Designing a Minibinder Against a DUF982 Domain-Containing Protein

The site on this DUF982 domain-containing protein from Mesorhizobium liriopis posed a problem of mixed chemistry. Nonpolar side chains on its helices lay close to acidic and basic ones, so a 91-residue helical binder had to cover a greasy surface while accommodating the charges around it. All structures and outcomes here were predicted by a model and, though plausible, were not measured.

Target sequence: MEHLSFHTPLVIFARDPSEVVLISTVAEALAFLFVRAQREDNRHWKAALESCRIAELGRGTTTAARSTFVAAIRQAGMLVDVNLAAI

Starting binder: MSEERREKLEEAAEIFLEILKEVDPERYEKARERVEEAIESGKGLAEIQALGVLLIKLSSRETDPEIKEKIFDAIGSALDLLMEVYEEEQR

The predicted pose of the binder on its target:
């Protein structure tokens, strides 16, 4: 697989800077985690990075990567829409 | 900018540039120059982040699992260094 895609895209209402970000692939989630690294209480952030890494290497699932990413985003205090299909 | 902050930025940049040299040698020369200029002008963190994002995008198209793993290991190592830079920048 050239790109690992989530079965349902995520919409993140990011801060610092404020913007709406669409995340459709594991690689996009990885980039988000890297650029917006959380300094404090970053255990969820690190777990999401690891889950995305193992998915890209074929040792984990995109479902697990998506779930851990959402948890990290919420723990960081950002809003995330997990059900874009309802638009 | 402290000498310690500069050294961490340069170390993180070198981690990424060594991989870029392996996977895209033509782009490596320009990227090296841009990173050096960015560190001198106070934009080093942003340029190093952009380089990391480029490598993540390249990893999605990469078919060699050894190179993919090198990119992801580099992302982790560089992030650890950059978190120390973030700590120095916190008020």
């Amino acid at each position: 697989m050239e790109h690992l895609s989530f079965h349902t895209p995520l919409v993140i209402f990011a801060r610092d800077p404020s913007e709406v970000v669409l995340i459709s692939t594991v690689a996009e989630a990885l980039a988000f985690l890297f650029v917006r690294a959380q300094r404090e209480d970053n255990r969820h952030w690190k777990a999401a990075l690891e889950s995305c890494r193992i998915a890209e290497l074929g040792r984990g699932t995109t479902t697990a990567a998506r779930s851990t990413f959402v948890a990290a985003i919420r723990q960081a205090g950002m809003l995330v829409d997990v059900n874009l299909a309802a638009i | 900018m402290s000498e310690e902050r500069r050294e961490k930025l340069e170390e993180a940049a070198e981690i990424f540039l060594e991989i870029l040299k392996e996977v895209d040698p033509e782009r490596y020369e320009k990227a090296r120059e841009r990173v050096e200029e960015a560190i001198e002008s106070g934009k080093g963190l942003a340029e190093i982040q952009a380089l990391g994002v480029l490598l993540i995008k390249l990893s999605s198209r990469e078919t060699d699992p050894e190179i993919k793993e090198k990119i992801f290991d580099a992302i982790g190592s560089a992030l650890d260094l950059l978190m120390e830079v973030y700590e120095e920048e916190q008020r």

The binder's third and fourth helices faced the target's L30, A31, F34 and L57, with the target's D41, E56 and R59 nearby. Each step altered the parent sequence, meaning the best binder so far. Every replaced position belongs to the binder.

Step 1. The replacement Q to Y at position 49 was examined. Q49, in the third helix, lay against the target's F34 and hydrogen-bonded to the backbone of its V35. Predicted binding was greatly diminished. Y49 touched the target's F34 and Q38 but lacked the hydrogen bond, and the binder's V53 lost contact with the target's A31. The ring probably fitted poorly where the amide had served.

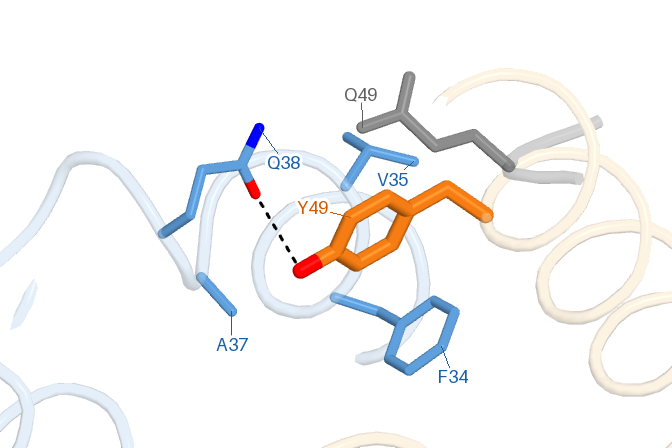
Q to Y at position 49 near the target's F34, V35 and Q38, with the old side chain gray, the new one orange and target residues blue. Only one of the repeated predictions is pictured each time, with dashes for its possible hydrogen bonds; the text goes by what most predictions agree on, which may be fewer bonds.

Step 2. F to Y at position 16 altered a first-helix residue that touched the target's F34. The complex was expected to be much weaker, and the model could not place the binder reliably. The added hydroxyl may have been costly to bury in nonpolar surroundings.

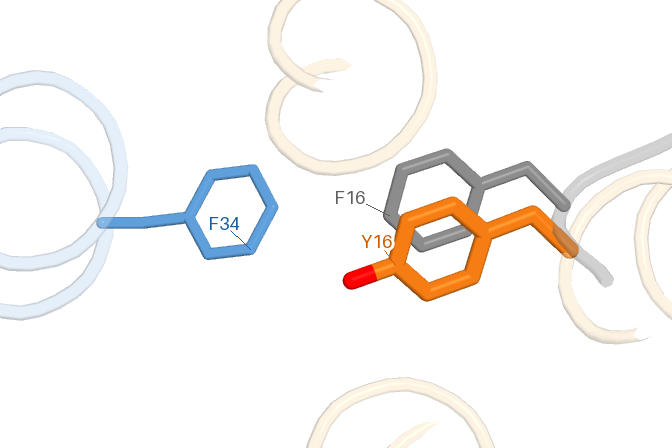
F to Y at position 16 beside the target's F34.

Step 3. Q to I at position 49 was combined with L to V at position 82, in the fourth helix. Both old residues touched the target's F34, and Q49 also bonded to its V35 backbone. Predicted affinity declined steeply from the parent sequence, and no dependable binding arrangement emerged. Isoleucine cannot make that side-chain hydrogen bond and valine has less reach than leucine, but their effects could not be separated.

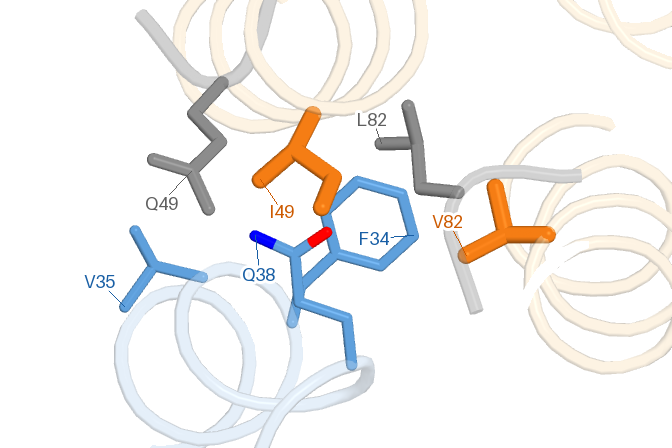
Q to I at position 49 and L to V at position 82, with the target's F34, V35 and Q38.

Step 4. Q to N at position 49 shortened the amide side chain that reached the target's V35 backbone. This weakened modelled binding. N49 touched the target's F34 and V35 without the hydrogen bond, and the binder's K68 lost its salt bridge to the target's E56. Length apparently mattered as well as the amide.

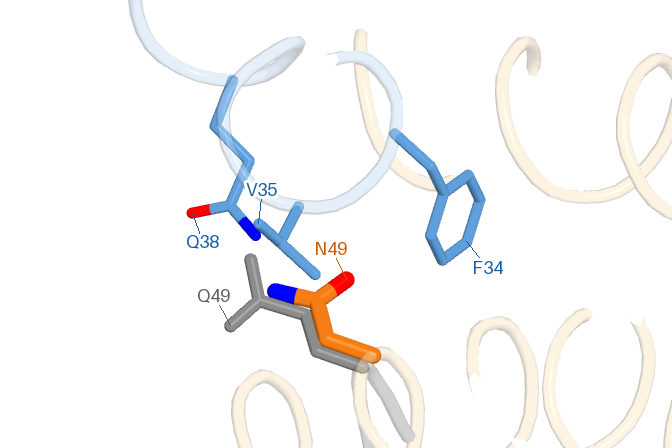
Q to N at position 49, with the target's F34, V35 and Q38.

Step 5. E to T at position 69 changed a fourth-helix residue that touched the target's L57 and formed a salt bridge with its R59. Introducing threonine left predicted binding about the same, and the parent sequence was retained. T69 kept the L57 contact but lost the salt bridge. That pair may have contributed little, as is common for charges exposed to water.

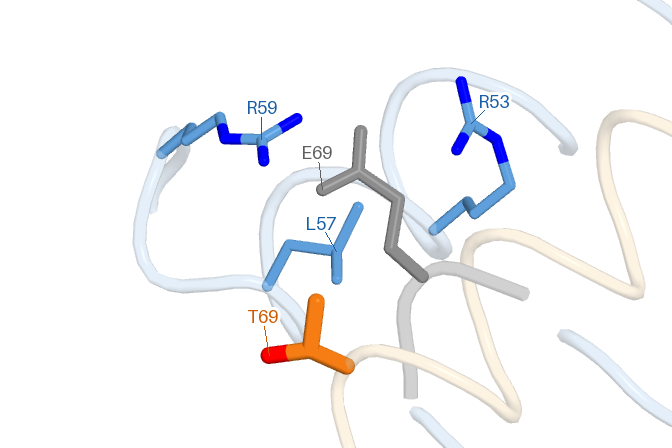
E to T at position 69, with the target's R53, L57 and R59.

Step 6. I to M at position 19, in the first helix, and L to V at position 45, in the third, were examined together. Neither old residue made steady contact with the target. Predicted binding was enhanced, and both replacements entered the parent sequence. The new residues also stayed off the target, but the binder's I56, M83 and Y86 gained contacts with the target's F34, D41 and Q38, respectively, while contacts with its R39 lapsed. Altered packing within the binder was a possible cause, though neither replacement could be credited alone.

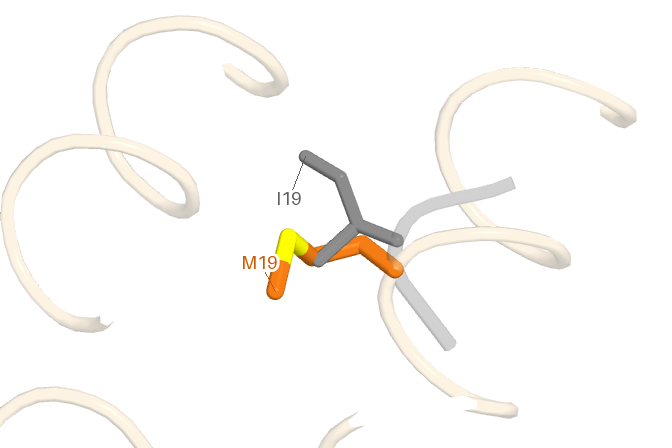
I to M at position 19, with no target residue near enough to draw.

Step 7. S to A at position 59 changed a third-helix residue with no persistent target contact. The replacement was expected to strengthen the complex and was carried forward. A59 likewise stayed clear of the target, but the binder's K68 now rested against the target's E56 and L57. Alanine favors helices more than serine does and may have steadied this one.

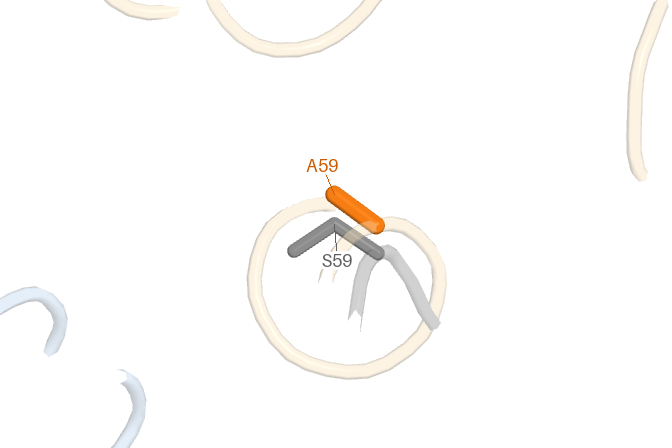
S to A at position 59, with no target residue close enough to show.

Step 8. I to Y at position 56 was paired with L to I at position 79. I56, in the third helix, nestled among the target's A27, L30, A31 and F34, while L79, in the fourth, touched F34. Computed affinity fell far below that of the parent sequence, with no trustworthy placement of the binder. Crowding by tyrosine or the different branching of isoleucine could have been responsible.

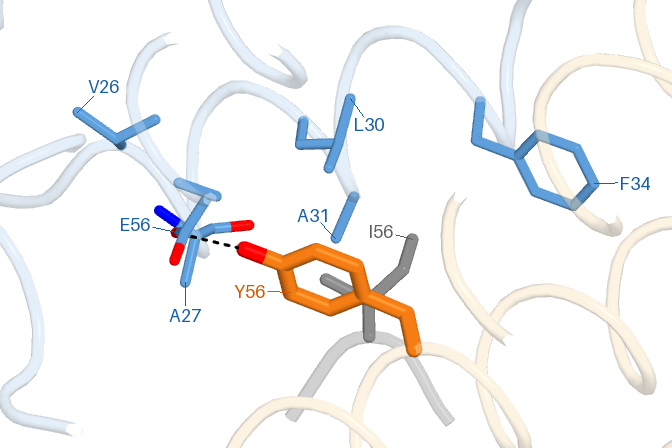
I to Y at position 56, with the target's A27, L30, A31 and F34.

Step 9. Y to L at position 86 replaced a fourth-helix ring lying against the target's A37 and Q38. This greatly weakened predicted binding. L86 instead touched the target's R39 and made a backbone hydrogen bond with it, while the binder's M83 lost the target's A37. The new contacts seemingly could not compensate for the broad aromatic surface.

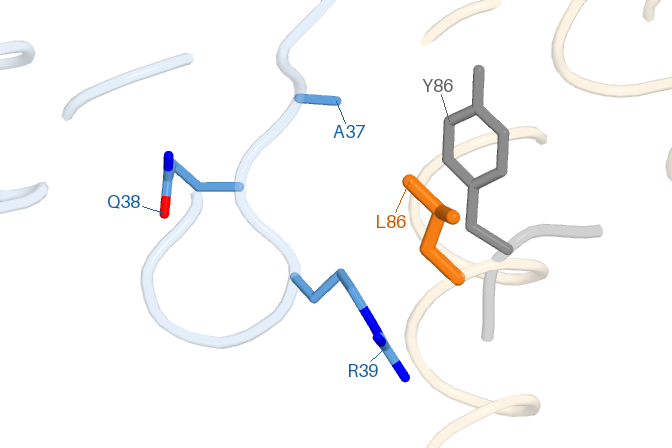
Y to L at position 86, with the target's A37, Q38 and R39.

Step 10. L to Y at position 79 and L to F at position 82 replaced leucines that both touched the target's F34. Introducing the pair sharply lowered modelled binding. F82 kept that contact, but Y79 lay among the target's A37, W45, K46 and L49. The binder's I56 lost the target's F34, and its Y86 lost the target's Q38. Together, the larger rings probably disturbed the surrounding fit.

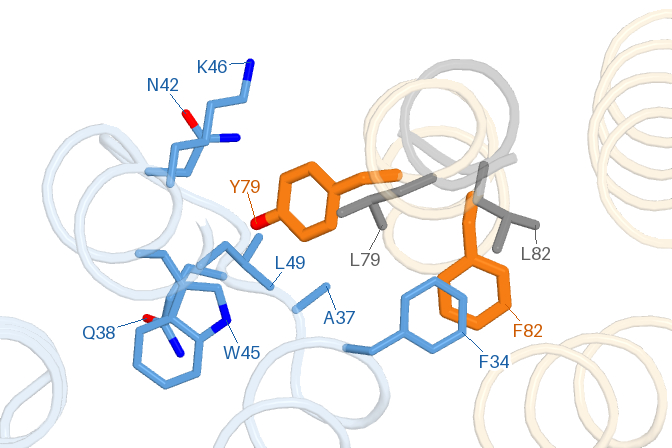
L to Y at position 79 and L to F at position 82, with the target's F34, A37, W45, K46 and L49.

Step 11. F to V at position 72 was examined next. This fourth-helix ring sat among the target's L30, R53, E56 and L57. Predicted binding was diminished. V72 kept the other neighbors but no longer reached L30, suggesting that it underfilled the space.

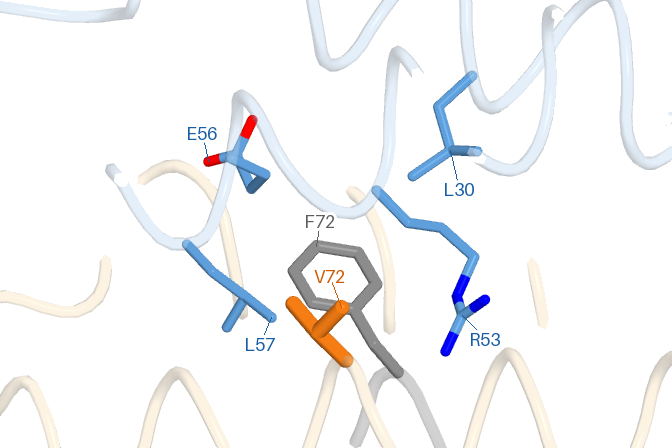
F to V at position 72, with the target's L30, R53, E56 and L57.

Step 12. F to W at position 72 enlarged the ring in that same space. The complex was expected to weaken greatly. W72 touched the same target residues as F72, but the binder's K68 lost the target's L57 and its M83 lost the target's A37. The larger ring may have nudged the helix out of position, although the contacts did not fully explain so large a loss.

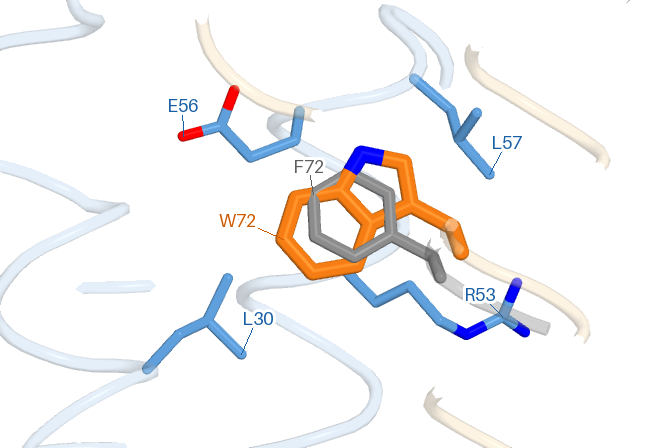
F to W at position 72, with the target's L30, R53, E56 and L57.

Step 13. M to K at position 83 changed a fourth-helix residue touching the target's A37 and D41. Predicted affinity improved over the parent sequence, and the lysine was kept. K83 retained both contacts, reached the target's Q38 and formed a salt bridge with D41. The binder's Q49 also gained a hydrogen bond to Q38, and its L82 moved from the target's F34 to Q38. Lysine probably suited this spot because its hydrocarbon stem preserved packing while its charge complemented the aspartate.

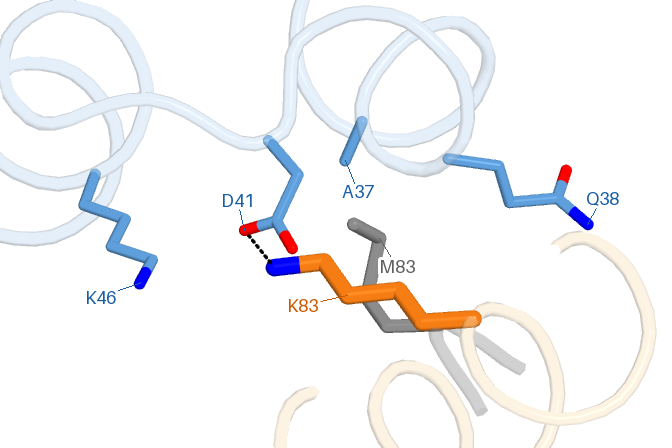
M to K at position 83, with the target's A37, Q38 and D41.

Step 14. I to K at position 56 put a charge where isoleucine met the target's A27, L30, A31 and F34. This severely weakened predicted binding, and the binder's placement became uncertain. Those nonpolar neighbors offered no partner for the charge, which was presumably costly to bury.

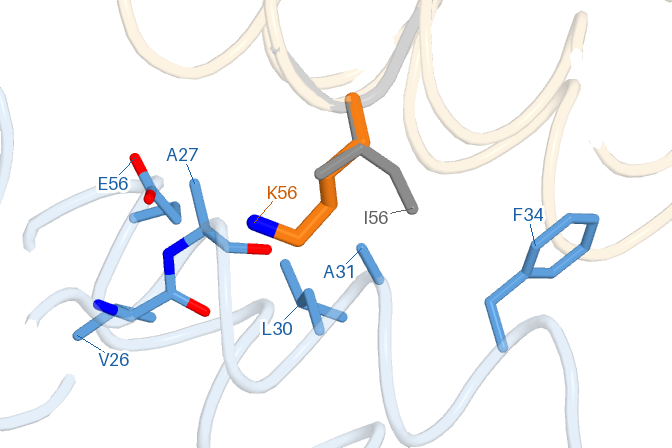
I to K at position 56, laid onto the earlier design's pose, with the target's A27, L30, A31 and F34.

Step 15. I to F at position 56 presented an aromatic ring to the same nonpolar patch. Introducing it greatly lowered computed binding, again leaving no reliable arrangement. Since tyrosine (in a paired replacement), lysine and phenylalanine all fared poorly, the patch appeared to need a compact shape as well as hydrophobicity.

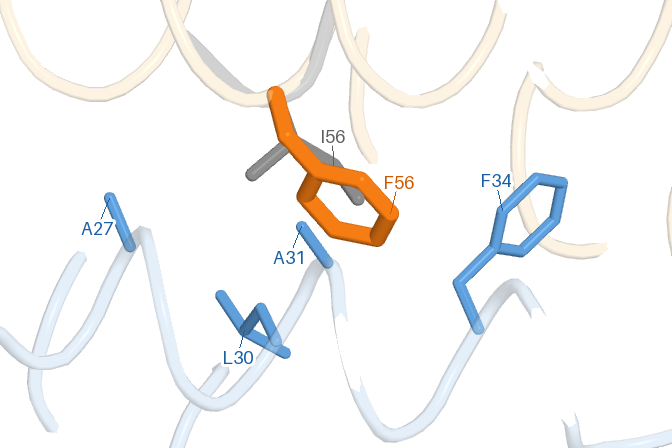
I to F at position 56, with the target's A27, L30, A31 and F34.

Step 16. Q to M at position 49 and S to N at position 60, both in the third helix, were examined together. Q49 touched the target's F34 and hydrogen-bonded to its V35 backbone and Q38, while S60 hydrogen-bonded to its H3. Predicted binding was greatly diminished, and the model found no convincing complex. Loss of the glutamine's bonds would agree with the earlier results at position 49, but N60 may also have contributed.

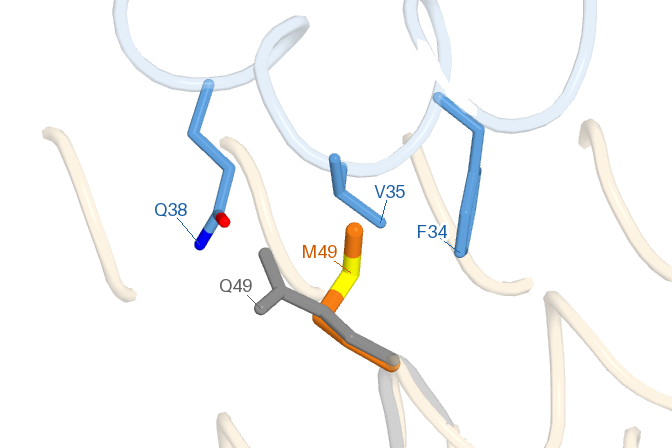
Q to M at position 49, laid onto the earlier design's pose, with the target's F34, V35 and Q38.

Step 17. L to Y at position 82 accompanied K to Y at position 83. L82 touched the target's Q38, and K83 lay along its A37 and Q38 and paired with its D41. The complex was expected to be far weaker. The binder shifted, with Y82 only grazing the target and Y83 lying among the target's A37, N42, W45, K46 and L49. The salt bridge disappeared, and the binder's I56 and I75 lost the target's F34. The two rings probably could not fit in the original orientation.

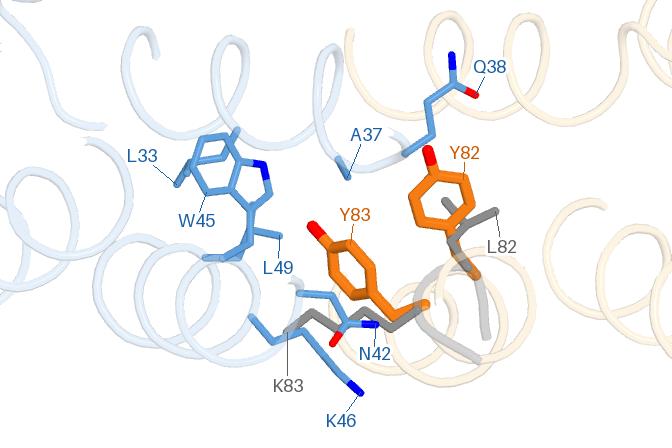
L to Y at position 82 and K to Y at position 83, with the old binder laid onto the new pose near the target's A37, Q38, N42, W45, K46 and L49.

The best design came from step 13 and carried I to M at position 19, L to V at position 45, S to A at position 59 and M to K at position 83. It was predicted to bind far better than the starting binder, with a confidently modelled interface.

Final binder: MSEERREKLEEAAEIFLEMLKEVDPERYEKARERVEEAIESGKGVAEIQALGVLLIKLASRETDPEIKEKIFDAIGSALDLLKEVYEEEQR

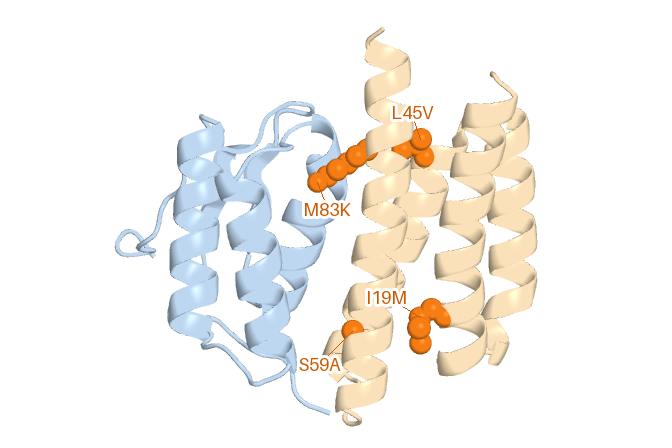
The final complex, with the target pale blue, the binder pale orange and side chains that differ from the start as orange spheres.

For this target, the predictions favored a closely fitted nonpolar cover over L30, A31 and F34. In the binder, that meant compact, branched I56 and phenylalanines at positions 16 and 72, supported by V53, I75 and L79. At the margins, they favored Q49 for its reach to the target's V35 backbone and Q38, K83 opposite the target's D41, and an aromatic Y86 against its Q38. The salt bridge from the binder's E69 appeared dispensable, while small changes away from the interface, such as alanine at position 59, could help. The predictions disfavored charge or rings at position 56, a hydroxyl at 16, a much smaller or larger residue at 72, loss of glutamine at 49, and pairs of bulky rings among positions 79, 82 and 83.